Editing a minibinder against a Salinimonas DUF6314 protein

The target is a DUF6314 family protein from Salinimonas.

Target sequence: MSKTNRHSMTTPAANTGPKMGRISLTEFVGKWRLTRDIQEHTGGITTFSGEAVLSESDAQLEYRESGRVTLANSKTIHAERIYIWRNGLNGQIDVYFADKRFFHSFSADKPYAEHLCGNDLYKVTYDFTRWPVWESVWQVKGPRKDYTMVSHYAPL

Starting binder sequence: MEIKKVNGLEYEVEEKDGIVYVIISPEWSISDIADLIEEFVKKGVKKLRISYETPDAPDFPDGLLEEE

Predicted starting complex, target first:
């Protein structure tokens, strides 16, 4: 392992991550340690521990996460999923499901979005203020769902 | 594929080469999925693959259970 394989600055500052009003896809390229806590309103917690890899291909990134999910009943499963990230208009990033249907968009100045899937409403807020560590927080509400999902990303 | 139910929710199931494959809709909650897994574990299933019928459920990734 290289002791200095990040091209680190002498003093990390709040403005060393994506700039306000702009996010570049290339800043996300690479491998991220990913942990996720999913807290159901009425008690149970499910966790994920693994990694996310964003790989550049043409003008887009393949987002692939994989790892272990520990359910509230203590059973563990291996899990993975894929999204596609592309540059969008006005400095935003457009996120698509693996079958290329649109999911949501976000940017540094609007780091939030909504997605309606049937009767389930998914709201996300991203936090890039501690770059290169970043988070997403999903609030999920529907007839059978009421939970908060916090995903924490750190560079590997 | 057979159609079965957990918590009043339908799922499709097929066993092939010692793996049980399950397809669920995006409406399933994480608790519903945990209940599904528990039922198969009680039946002695060692390998279970859970997939969404479409990839538009952002709350839970596709899962694979292999032995406890």
């Amino acid at each position: 392992m290289s002791k200095t394989n990040r091209h680190s600055m002498t003093t990390p500052a709040a403005n060393t991550g994506p700039k306000m009003g702009r996010i570049s896809l290339t800043e996300f390229v690479g491998k991220w340690r990913l942990t996720r806590d999913i807290q159901e309103h009425t008690g149970g917690i499910t966790t994920f521990s693994g990694e996310a890899v964003l790989s550049e291909s043409d003008a887009q990134l393949e987002y692939r996460e994989s790892g272990r999910v520990t359910l509230a009943n203590s059973k563990t499963i291996h899990a993975e999923r894929i999204y596609i990230w592309r540059n969008g208009l006005n400095g935003q990033i457009d996120v698509y499901f693996a079958d290329k249907r649109f999911f949501h968009s976000f940017s540094a100045d609007k780091p939030y979005a909504e997605h309606l899937c049937g009767n389930d409403l998914y709201k996300v807020t991203y936090d890039f203020t501690r770059w290169p560590v970043w988070e997403s927080v999903w609030q999920v509400k529907g007839p059978r769902k009421d939970y908060t999902m916090v995903s924490h990303y750190a560079p590997l | 594929m057979e159609i079965k139910k957990v918590n009043g929710l339908e799922y499709e199931v097929e066993e092939k080469d010692g793996i049980v494959y399950v397809i669920i809709s995006p409406e399933w909650s994480i608790s519903d999925i945990a209940d599904l897994i528990e039922e198969f574990v009680k039946k002695g299933v060692k390998k279970l693959r859970i997939s969404y019928e479409t990839p538009d459920a952002p709350d839970f990734p596709d899962g694979l259970l292999e032995e406890e």

All structures and outcomes here were computed, and none was measured by experiment.

The first design made the edit Leu64Val in a binder strand, where leucine formed a backbone hydrogen bond with the target's His78. Placed in the starting binder, the initial running best, it left predicted binding about where it was. Valine only grazed the target's Ile77 and His78, suggesting that leucine's extra length mattered little.

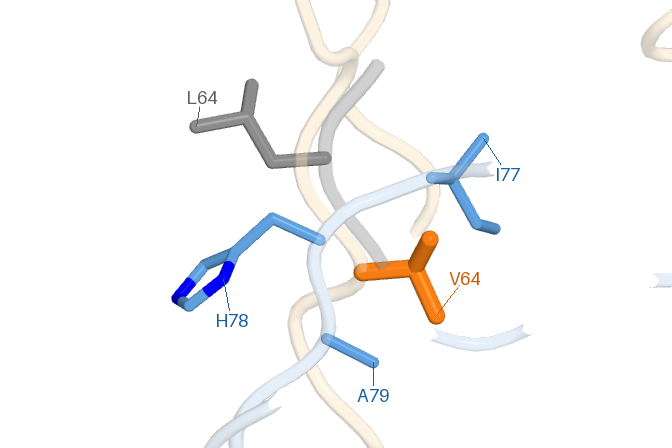
Leu64Val near the target's Ile77, His78 and Ala79, with the old binder overlaid on the new pose, the old side chain gray, the new one orange and target residues blue. Dashes in these pictures mark polar contacts in a single prediction; some don't hold up in repeat predictions, and the text doesn't count them.

Glu68Ala changed the binder's C-terminal residue, which had no steady contact with the target. Introduced into the running best, it produced no appreciable change in predicted binding. Alanine made no lasting contact either, so the charge here was probably dispensable.

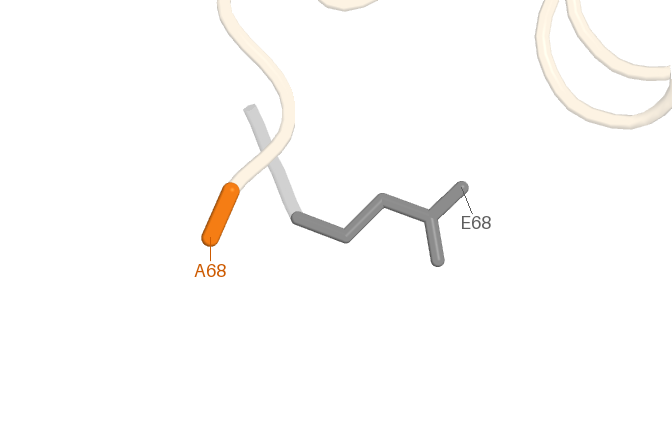
Glu68Ala, with the old binder overlaid on the new pose and no target residue near enough to draw.

Ala34Tyr/Pro61Arg altered a helix alanine that brushed the target's Leu71 and Asn73, and a loop proline resting against its Ala79, Glu80 and Arg81. Predicted affinity stood below that of the running best. Tyrosine gained packing and a hydrogen bond to target Asn73, but arginine made only faint contact. Losing proline's compact fit may have outweighed the gain, though neither edit was tested alone.

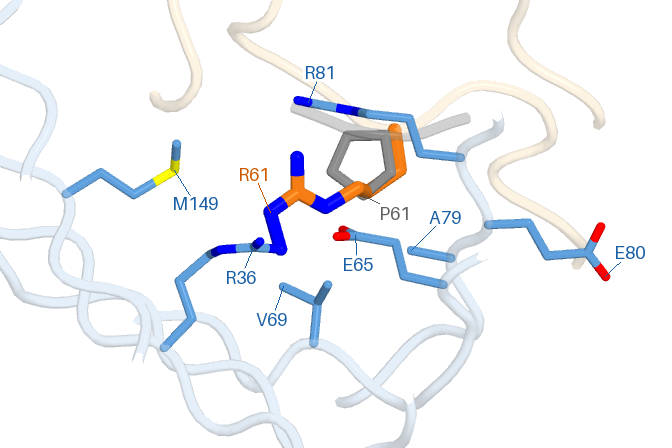
Pro61Arg among the target's Arg36, Glu65, Val69, Ala79, Glu80, Arg81 and Met149.

Ser29Ala/Asp62Glu changed two binder loop residues: serine lay against the target's Arg144, and aspartate shared a backbone hydrogen bond with its Glu80. The pair left modelled binding essentially where it was. Both contacts survived these conservative swaps, which may explain the tolerance, although the hydrogen bond from binder Ser31 to target Glu40 disappeared.

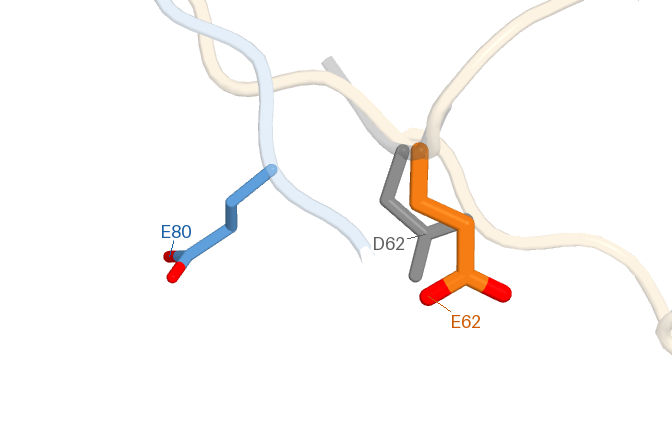
Asp62Glu beside the target's Glu80.

Leu9Glu/Asp62Lys replaced a strand leucine touching the target's Arg144, along with the aspartate bonded to its Glu80 backbone. Together they produced a loss in predicted binding. Glutamate added a salt bridge to Arg144 and lysine kept the backbone bond, while binder Val41 lost touch with target Lys75. These contacts do not clearly explain the loss, but they show that a new salt bridge need not mean a better design.

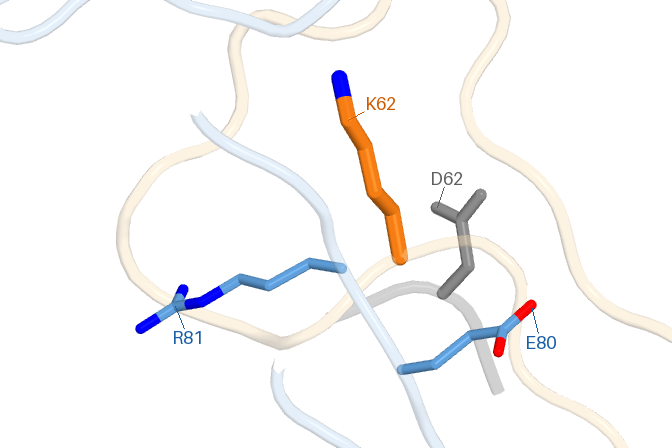
Asp62Lys beside the target's Glu80 and Arg81.

Val41Ile/Leu64Met lengthened a helix residue lying against the target's Lys75 and changed the strand residue paired with its His78. Computed affinity stood about level with the running best. Both interactions persisted, so these similar hydrophobic side chains apparently did the same jobs, and the starting binder remained the running best.

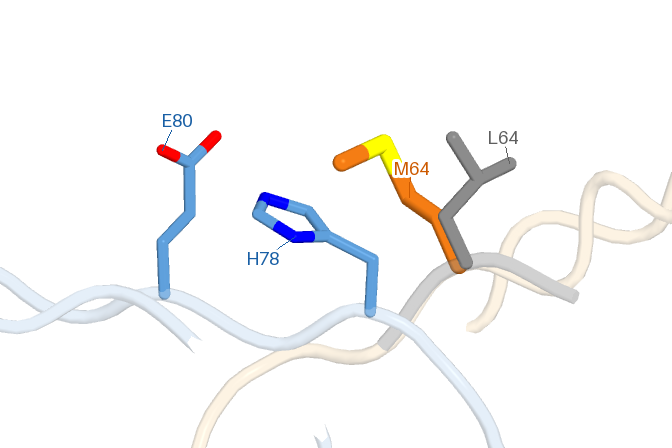
Leu64Met near the target's His78 and Glu80.

Pro26Arg/Leu65Tyr replaced a loop proline whose backbone bonded to the target's Lys145, and a strand leucine touching its Ile77. The pair favorably shifted predicted binding, and both edits were carried forward in the new running best. Arginine kept the backbone bond and reached target Cys117, while tyrosine stayed against Ile77. The larger side chains may have covered more target surface, but the credit cannot be divided between them.

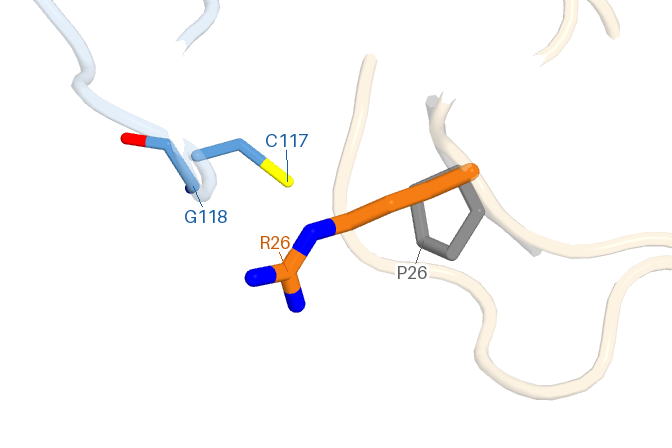
Pro26Arg near the target's Cys117 and Gly118.

Asp56Pro removed a binder loop aspartate that touched the target's Phe97, formed a salt bridge with its Arg101 and made a backbone hydrogen bond to its His115. The edit produced no real net change in predicted binding and was not kept. Proline retained only a glancing contact with Phe97. Its rigid ring may have steadied the loop enough to offset the missing interactions.

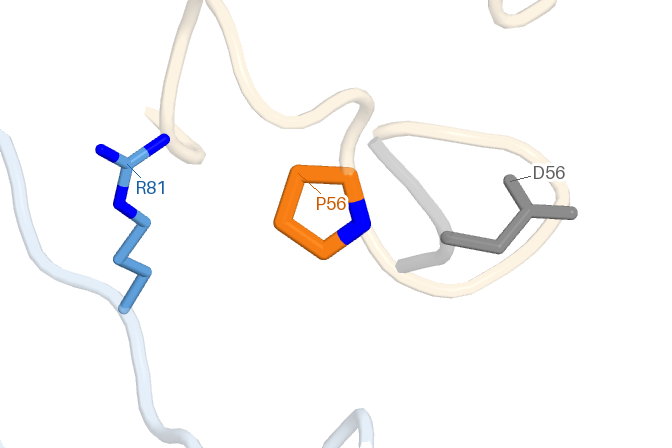
Asp56Pro near the target's Arg81, with the old binder overlaid on the new pose.

Tyr65Glu put a charge in place of the binder's aromatic ring against target Ile77. Predicted affinity fell far below that of the running best. Glutamate scarcely reached the target's Ile77 and His78, and binder Ala34 lost a backbone bond to target Asn73. A carboxylate is costly to strip of water and covers nonpolar surface poorly, which probably made it a bad substitute for either tyrosine or the original leucine.

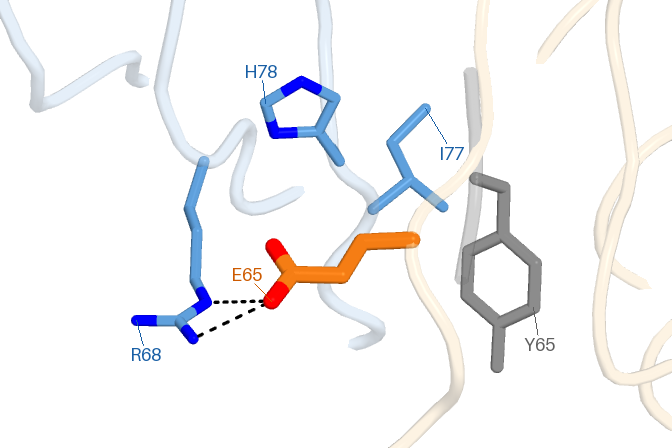
Tyr65Glu near the target's Arg68, Ile77 and His78, with the old binder overlaid on the new pose.

Asp62Ile returned to the loop aspartate whose backbone bonded to the target's Glu80. Placed in the running best, it shifted modelled binding favorably and was carried forward. Isoleucine gave up that bond and settled against target Ile77. Nearby, binder Pro58, Phe60 and Pro61 gained contacts with target Phe97, Ile38 and Phe48, respectively. The hydrophobic side chain seems to have reseated the loop against nonpolar surface, a worthwhile trade for the hydrogen bond.

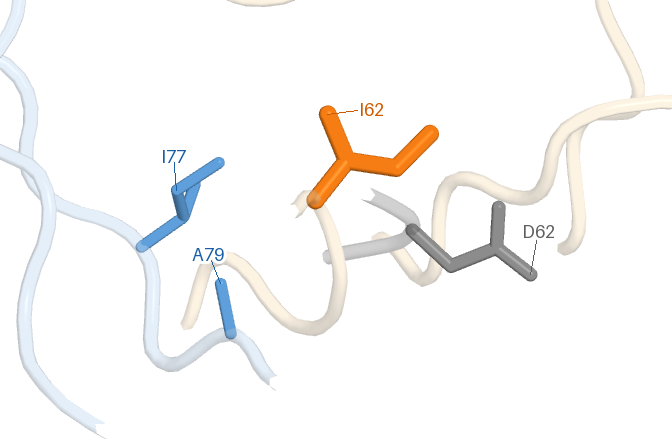
Asp62Ile beside the target's Ile77 and Ala79.

Pro55Val replaced a binder loop proline that rested against the target's Asp99. It produced a large loss in predicted binding. Valine only skimmed target Arg101, and distant contacts went too: binder Arg26 left target Cys117 and Lys145, and binder Leu9 left target Arg144. Proline restricts the backbone, so its removal may have changed the loop's shape and how the whole binder sat.

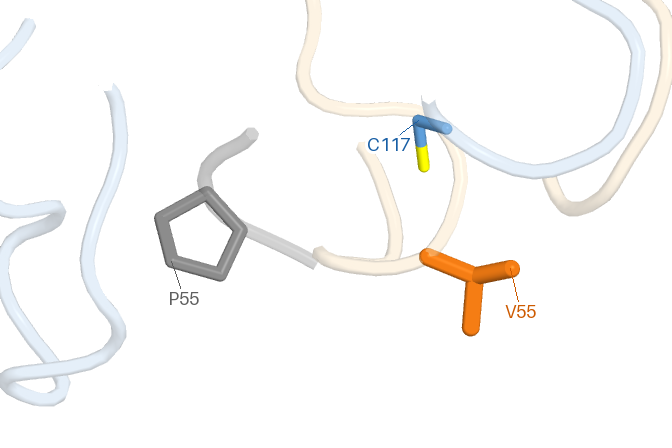
Pro55Val near the target's Cys117, with the old binder overlaid on the new pose.

Ile62Glu put an acidic residue back where the binder's isoleucine met target Ile77. Computed affinity stood below that of the running best. The backbone bond to target Glu80 returned, but the Ile77 contact vanished, and binder Phe60 moved from target Ile38 to Val69 and Leu71. This supported the inference that nonpolar packing at position 62 was worth more than the bond.

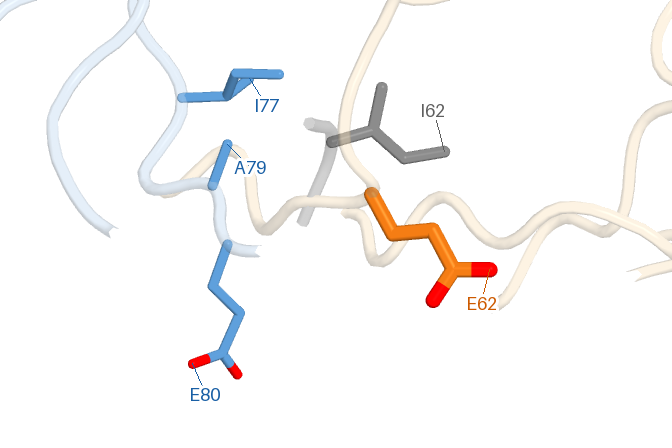
Ile62Glu beside the target's Ile77, Ala79 and Glu80.

Arg26Pro/Ala57Pro changed the binder arginine touching the target's Cys117 and Lys145, and a loop alanine that brushed its Arg81 and Phe97. The pair unfavorably shifted predicted binding. Pro26 kept the backbone bond to Lys145 but lost Cys117, and Pro57 made only light contact, while binder Asp56 and Pro58 each lost some packing. Either the shorter reach at position 26 or an awkward constraint at position 57 could have been responsible.

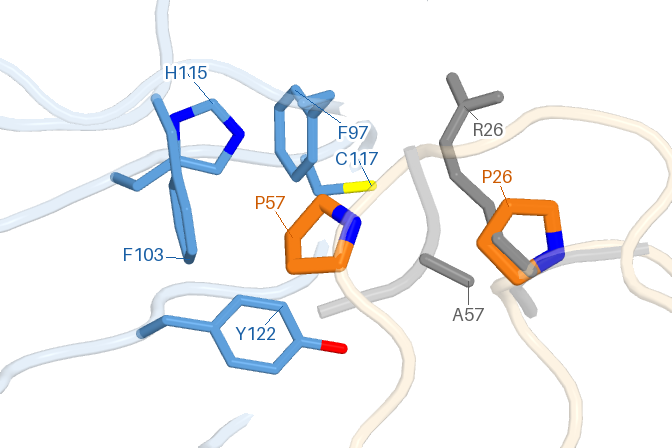
Arg26Pro/Ala57Pro with the target's Phe97, Phe103, His115, Cys117 and Tyr122.

Tyr65Phe removed the hydroxyl from a binder ring that now lay against the target's Lys75. It produced essentially no change in modelled binding, and tyrosine was retained. Phenylalanine made the same contact, suggesting that the ring's nonpolar surface mattered more than the hydroxyl.

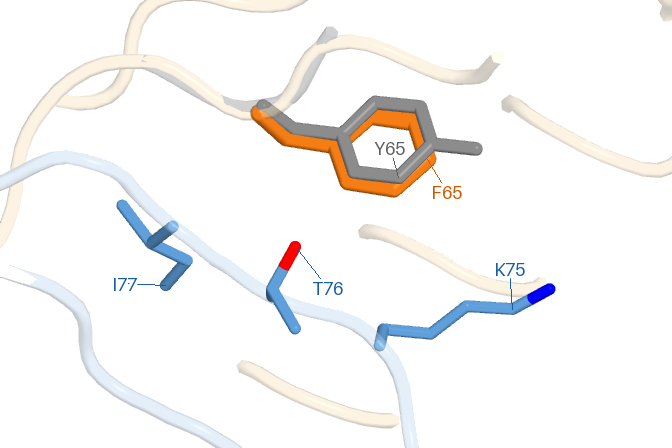
Tyr65Phe beside the target's Lys75, Thr76 and Ile77.

Asp56Gln replaced the binder aspartate that touched target Phe97 and formed a salt bridge with target Arg101. Predicted affinity stood far below that of the running best. Glutamine lost the bridge and only grazed the target's Tyr83, Phe97 and Cys117, while binder Leu9 and Arg26 lost their contacts. Lost charge alone is an incomplete explanation, since proline had been tolerated in an earlier running best. Perhaps flexible glutamine supplied neither aspartate's anchor nor proline's stiffness.

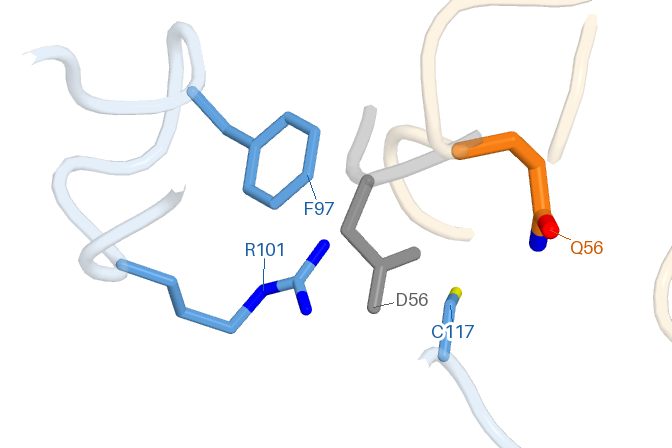
Asp56Gln near the target's Phe97, Arg101 and Cys117.

Pro55Val/Leu64Val combined edits to the proline against target Asp99 and the leucine paired with target His78. Predicted binding shifted sharply for the worse. Val64 kept the backbone bond, but Val55 made only faint contacts, and binder Arg26 again lost its bond to target Lys145. Because Pro55Val had caused a large loss alone, it was the likely cause here.

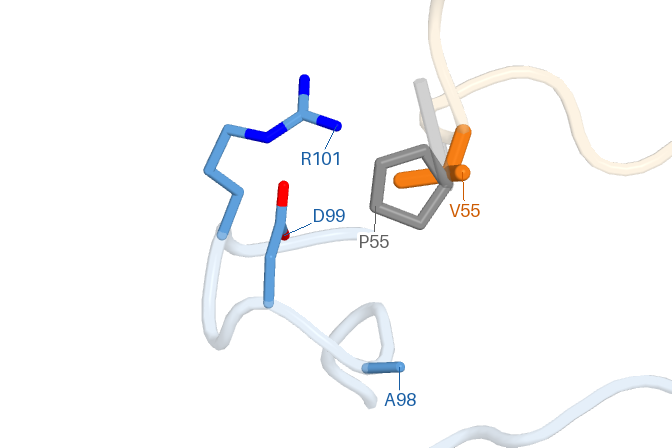
Pro55Val near the target's Ala98, Asp99 and Arg101.

Glu53Asp/Leu64Val shortened a binder loop glutamate with no steady target contact, together with the leucine paired with target His78. The edits produced a large loss in computed binding. Asp53 also stayed clear of the target and Val64 kept its bond, yet binder Leu9, Arg26 and Ile30 lost contacts. Leu64Val had been neutral in the starting binder, which hints at an indirect effect of Glu53Asp, but that edit was never isolated and the mechanism is unclear.

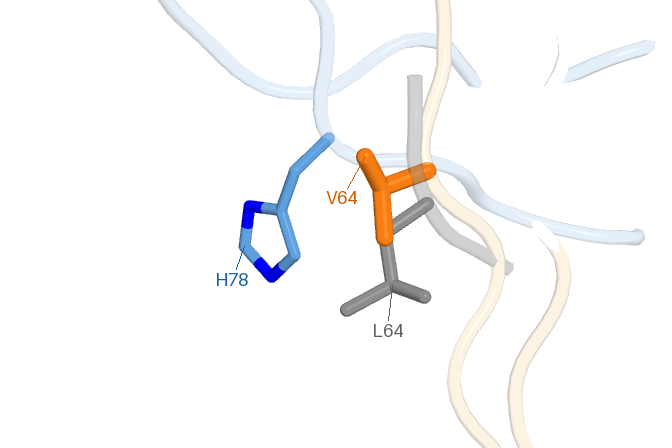
Leu64Val beside the target's His78.

Asp32Tyr/Tyr65Phe changed a helix aspartate that formed a salt bridge with the target's Arg144, and the tyrosine against its Lys75. Predicted affinity stood below that of the running best. Tyr32 touched Arg144 without pairing charges, Phe65 kept its contact, and binder Ser31 lost its hydrogen bond to target Glu40. Since Tyr65Phe alone had been neutral in this same running best, Asp32Tyr probably caused the loss by removing the salt bridge.

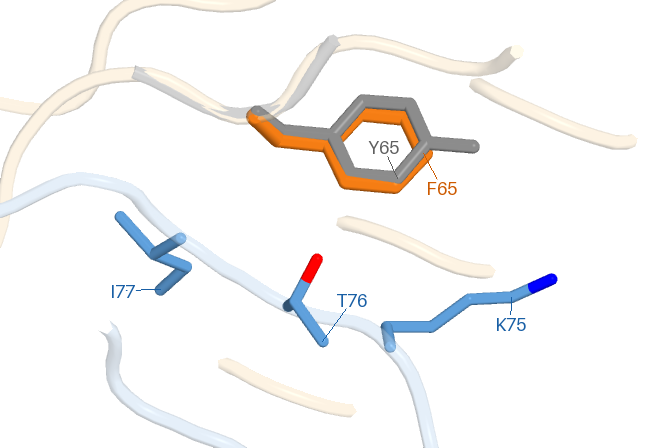
Tyr65Phe with the target's Lys75, Thr76 and Ile77.

The best design overall carried Pro26Arg/Asp62Ile/Leu65Tyr. Its predicted binding was far better than that of the starting binder, and its interface was modelled with confidence.

Final binder sequence: MEIKKVNGLEYEVEEKDGIVYVIISREWSISDIADLIEEFVKKGVKKLRISYETPDAPDFPIGLYEEE

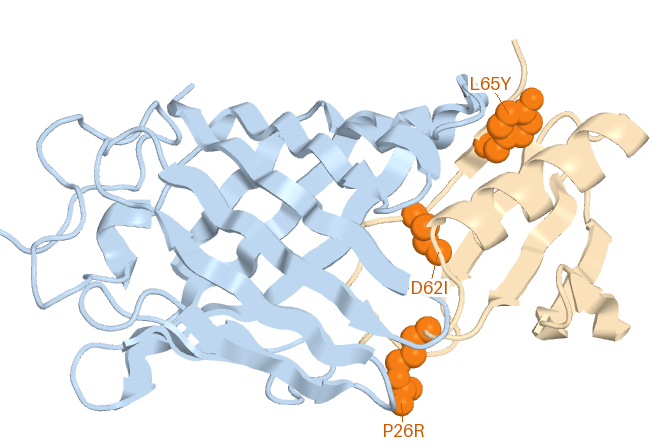
The final complex, with the target pale blue, the binder pale orange and the side chains that differ from the start shown as orange spheres.

The predictions favor nonpolar cover for the target strand around Lys75 and Ile77: isoleucine at binder position 62 and an aromatic ring, tyrosine or phenylalanine, at 65. Glutamate is disfavored at both. Binder position 64 pairs with target His78 through its backbone and appears less demanding about its side chain.

They also favor preserving the binder loop from 55 to 61. It does best with proline at 55, and with aspartate at 56 facing target Arg101, where proline was tolerated but glutamine was not. Binder Pro58 and Asp59, never edited, meet a target patch that includes Phe103, Tyr122, Lys145 and Tyr147, and binder Phe60 and Pro61 add packing against target Ile38 and Phe48.

Elsewhere, the predictions favor binder Asp32 opposite target Arg144 and, more tentatively, binder Arg26 reaching target Cys117. They argue against adding a charge merely to make a salt bridge, and against assuming that a residue with no target contact, such as binder Glu53, is safe to change.